A nanobody against a probable chorismate pyruvate-lyase

A glutamine sits in the middle of this site, on a strand of a probable chorismate pyruvate-lyase from Gammaproteobacteria, and all three binding loops of the starting nanobody reached it. The structures and binding effects described here, however plausible, were computed and not measured.

Target: MRIVASNNSATRWKPHHCFLRSSIPANLSDWLLDRASLTLRLQQLCPRGFRVQVLSQVQDTPRLDEAQVLGMRPRDMAIVRQVRLVCGGTPWVYARTVIPVTSLRGKLQRLAGLGTRPLGGMLFADPGMRRGIVELAELLPGHAVYAAATGHMRQRPAAIWGRRSVFRMSGKPLLVSEIFLPDFPADRPVVPCWRSR

Starting nanobody: QVQLVESGGGLVQAGGSLRLSCAASGLDFRKYAMGWFRQAPGKEREFVAAIAFIGIADYADSVKGRFTISRDNSKNTQYLQMNSLKPEDTAVYYCAASRQLFVSDTSEYAYWGQGTQVTVSS

Numbering is sequential along each chain, with no antibody scheme. The glutamine is Q59, in the target strand running from S56 to D60. The site also takes in strand residue I79, loop residues R75, M77 and L104, and helical V101, Q109 and A112. Substitutions are always in the nanobody, and each variant was compared with its parent, the best design up to that point.

R99F was predicted to impair binding. In CDR3, R99 had lain against the target's V58, hydrogen-bonded to the backbone of Q59 and formed a salt bridge with D60. The variant could not be placed with confidence, but phenylalanine has neither charge nor side-chain donors, so losing those polar links is a likely cause.

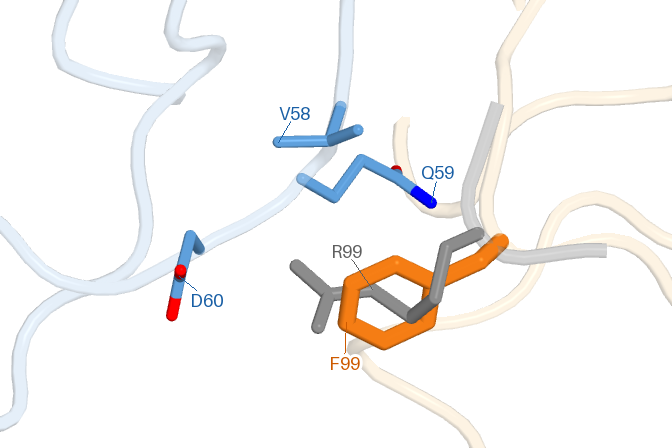
R99F beside target V58, Q59 and D60, with the old side chain gray, the new one orange and the target's residues blue. Here and below, any dashes link polar atoms that lie close in one sampled model; the description keeps to bonds found in a majority of the models.

With K31T/R99H/L101I the modelled interaction got much weaker, and no reliable pose emerged. K31, in CDR1, and R99 had both paired with the target's D60, which threonine and a mostly neutral histidine would struggle to do. L101 of CDR3 had bonded backbone to backbone with target Q57 while touching V58, Q59 and I79, and isoleucine's earlier branch may have fitted differently.

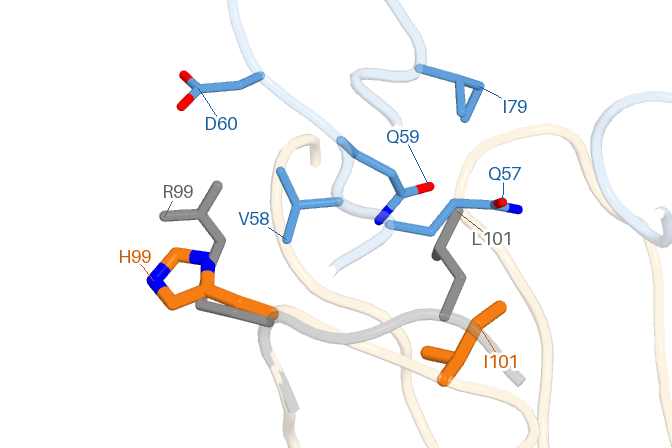
L101I and R99H, laid onto the parent's pose, with target Q57 to D60 and I79.

F53Y/I56T/L101N was far less likely to bind, by the model, and its placement was uncertain. In CDR2, F53 had rested against the target's Q59 and M77, while I56 only grazed Q109 and A112. All three replacements added polarity, and asparagine seems a poor substitute for a leucine touching target V58 and I79, though the effects cannot be separated.

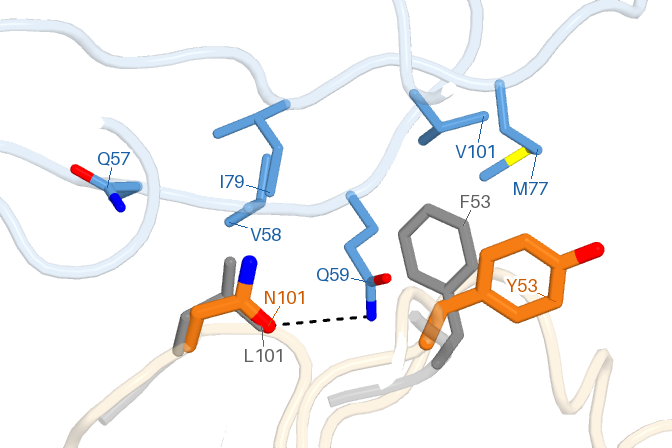
L101N and F53Y with target Q57, V58, Q59, M77 and I79.

R99L/L101W was expected to hurt badly. Leucine could not reproduce the arginine's bonds to the target's Q59 and D60, and tryptophan may have been too bulky for L101's place along the strand. Without a trustworthy pose, both explanations remain inferences.

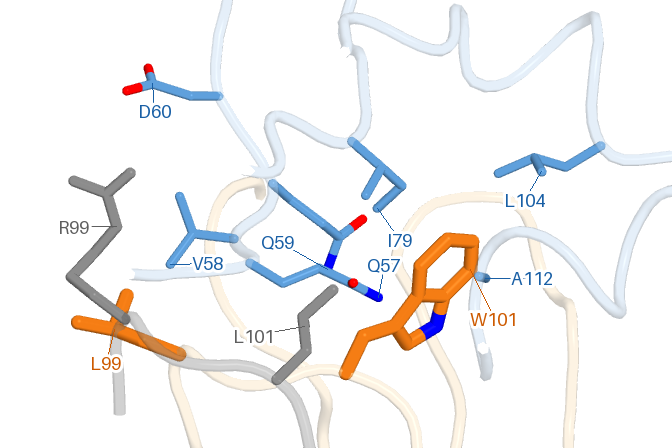
L101W and R99L with target Q57 to D60 and I79.

F53N alone made for a much weaker predicted binder, with no settled position on the target. F53 had hydrogen-bonded to the target's Q59 through its backbone, which asparagine could also do in principle. The loss therefore points to the ring, which had covered Q59 and M77 with a broad nonpolar face.

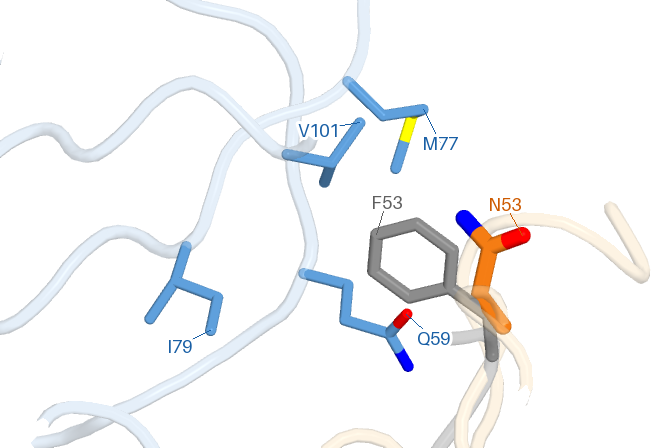
F53N with target Q59, M77, I79 and V101.

The modelled interaction also weakened sharply with F53L/I56L/Q100D, which gave no dependable pose. Leucine kept position 53 hydrophobic but lacked the flat ring, and I56 had been a marginal contact. Q100, in CDR3, had touched the target's S56 and hydrogen-bonded to the backbone of Q57. Aspartate is shorter and has no side-chain donor, so it may have forfeited that bond.

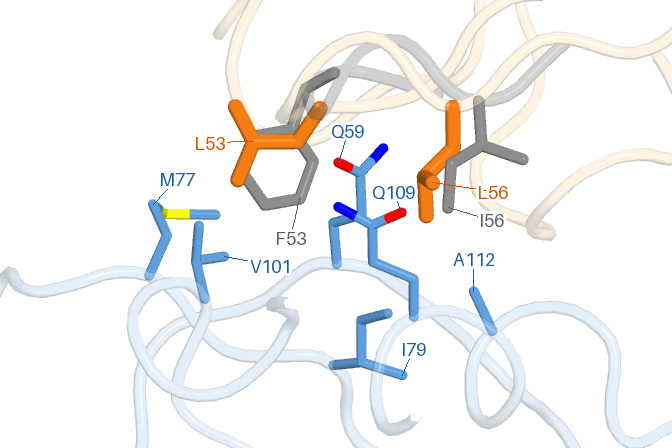
F53L and I56L with target Q59, M77, Q109 and A112.

K31R/D58N was predicted to improve binding and became the parent. R31 kept the salt bridge to the target's D60, while binder position 58 made no lasting contact before or after. The backbone of R30 gained a hydrogen bond to target Q59 as that of Y32 lost one, and I54 picked up target I79. Arginine's broader charged group may suit D60, but removing an acid could also have contributed.

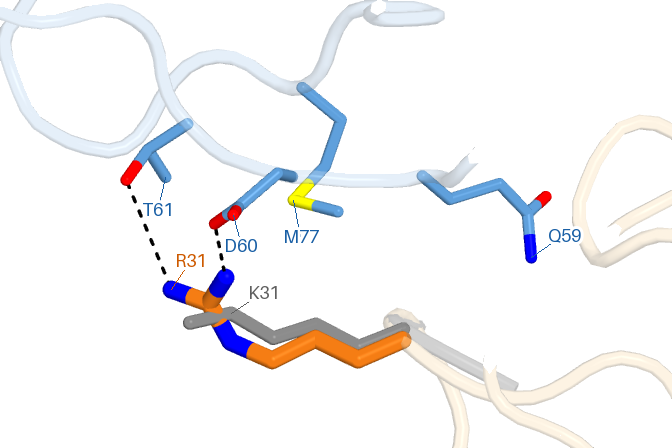
K31R with target Q59, D60, T61 and M77.

R99M/Q100L was expected to be a far weaker binder. In this parent, the two side chains had hydrogen-bonded to the target backbone at Q59 and Q57, respectively. Methionine and leucine offer similar bulk without the polar tips, which may be why the model found no convincing arrangement.

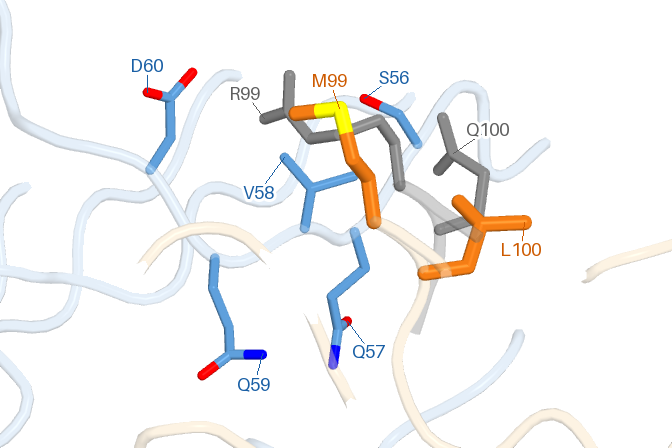
R99M and Q100L with target S56 to D60.

I54V strengthened the modelled interaction and was carried forward. This CDR2 residue kept its backbone hydrogen bond to the target's Q59 and its contact with V101, but exchanged I79 for L104. Nearby, F53 stopped lying against Q59. Valine is one carbon smaller and perhaps settled more easily into this hydrophobic patch, although the contacts alone show no obvious gain.

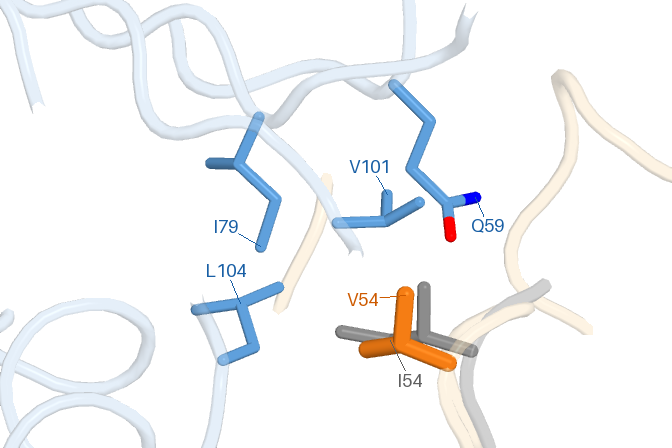
I54V with target Q59, I79, V101 and L104.

A52V/V54N/F102R was predicted to impair binding severely, and its pose was unreliable. Valine added bulk where A52 had just brushed the target's Q59, and asparagine replaced a nonpolar partner for target V101 and L104. Arginine brought a charge to where F102 of CDR3 had leaned on target Q57, A112 and G113. Any of these could have been costly.

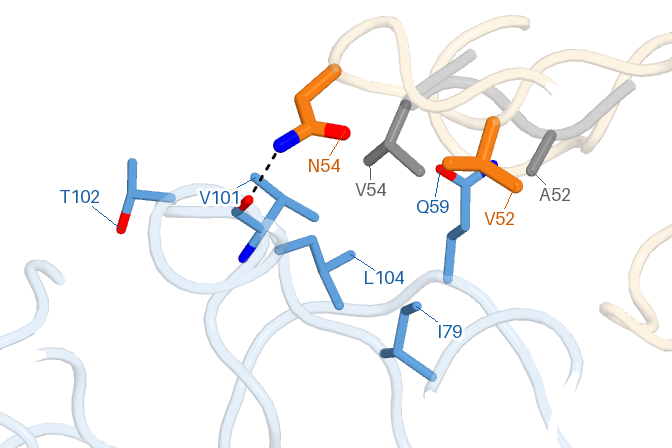
V54N and A52V with target Q59, I79, V101 and L104.

By the model, A33N/V54I/V103A was less likely to bind. Binder position 33 still only skimmed the target's Q59, position 103 had no steady partner, and isoleucine made the same contacts as valine. Y32 regained its backbone bond to Q59, while F102 lost target Q57. These shifts explain little, though the result agrees with the earlier preference for valine at 54.

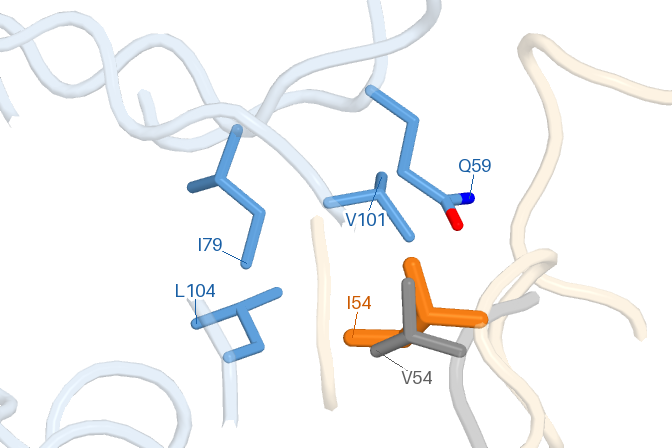
V54I with target Q59, I79, V101 and L104.

A52S/F102L was expected to hurt considerably. Serine added a hydroxyl at the fringe of the target's Q59, and leucine removed the ring that had spanned target Q57, A112 and G113. The ring seems the larger loss, but the pose was uncertain and neither substitution was tested alone.

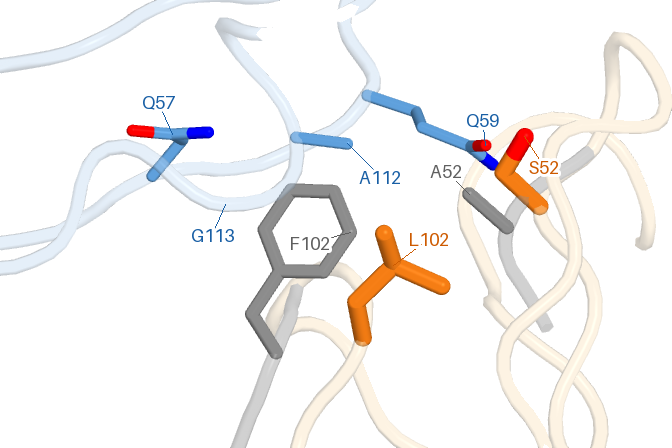
F102L and A52S with target Q57, Q59, A112 and G113.

Y32T/I56L/D105S was expected to be a stronger binder and took over as the parent. Where I56 had met the target's Q109, leucine reached L104 as well. T32 gave up a faint contact with target Q59, and binder position 105 had no stable contact either way. R31 gained target M77. F53 lay against Q59 again but lost its backbone bond to it, and L101 lost touch with Q59. Leucine's wider coverage is a plausible benefit, though it shares the credit with the other substitutions.

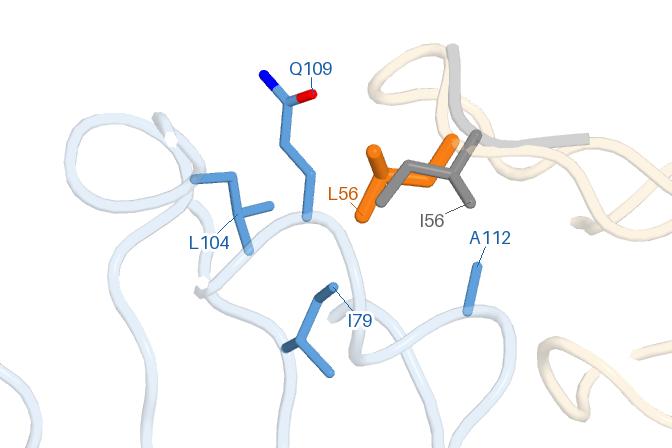
I56L with target I79, L104, Q109 and A112.

L56Y/A57Q left the modelled interaction much weaker and the complex poorly defined. Both CDR2 side chains grew, so tyrosine may have crowded the target's L104 and Q109, where leucine had fitted. Glutamine may likewise have lacked room where alanine had only grazed target A112.

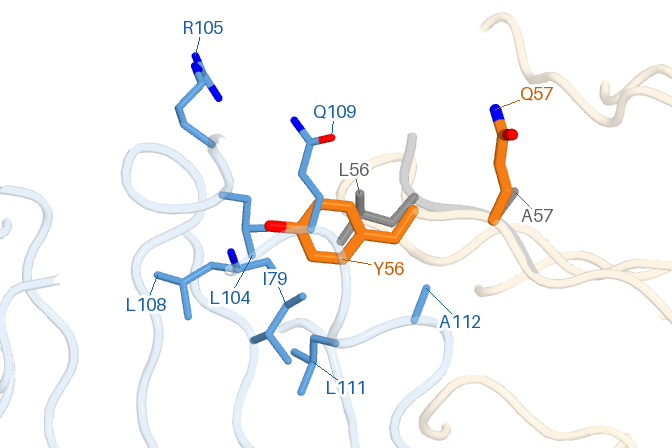
L56Y and A57Q, laid onto the parent's pose, with target L104, Q109 and A112.

L56S/N58Y/L101A was far less likely to bind in the model, which could not place it reliably. Serine and alanine presumably gave up much of the leucines' coverage, of target L104 and Q109 in one case and Q57, V58 and I79 in the other. Tyrosine also added bulk where N58 had been in glancing contact with target A112.

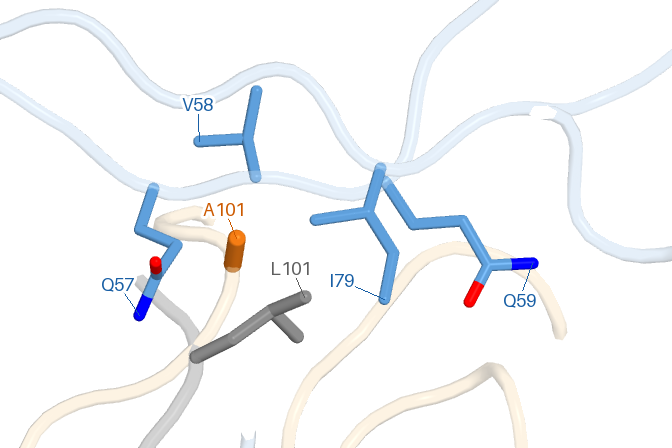
L101A, laid onto the parent's pose, with target Q57, V58, Q59 and I79.

The best design overall carried K31R/Y32T/I54V/I56L/D58N/D105S. It was predicted to bind far better than the starting nanobody, with moderate confidence in the interface.

Final nanobody: QVQLVESGGGLVQAGGSLRLSCAASGLDFRRTAMGWFRQAPGKEREFVAAIAFVGLANYADSVKGRFTISRDNSKNTQYLQMNSLKPEDTAVYYCAASRQLFVSSTSEYAYWGQGTQVTVSS

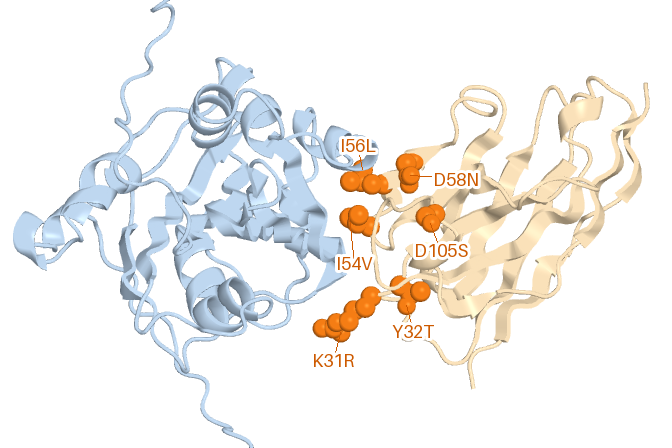
The final complex, with the target pale blue, the nanobody pale orange and side chains that differ from the start as orange spheres.

The predictions favor a binder that hydrogen-bonds along the target's strand and offers positive charge to D60. That means arginine at binder position 99, a basic residue at 31, and probably glutamine at 100 to reach the backbone of Q57. Leucine at 101 pairs its backbone with Q57 and covers V58 and I79.

Around the strand, the model favors close-fitting nonpolar side chains: phenylalanine at binder position 53 against Q59, valine at 54 against V101 and L104, leucine at 56 against L104 and Q109, and phenylalanine at 102 against Q57, L111 and A112. The binder's R30 and R31 cover M77. The predictions argue against removing R99's polar tip, making the hydrophobic contacts polar, or greatly changing their size. Only the preferences at 53, 54 and 99 were isolated by single substitutions, so the others are less certain.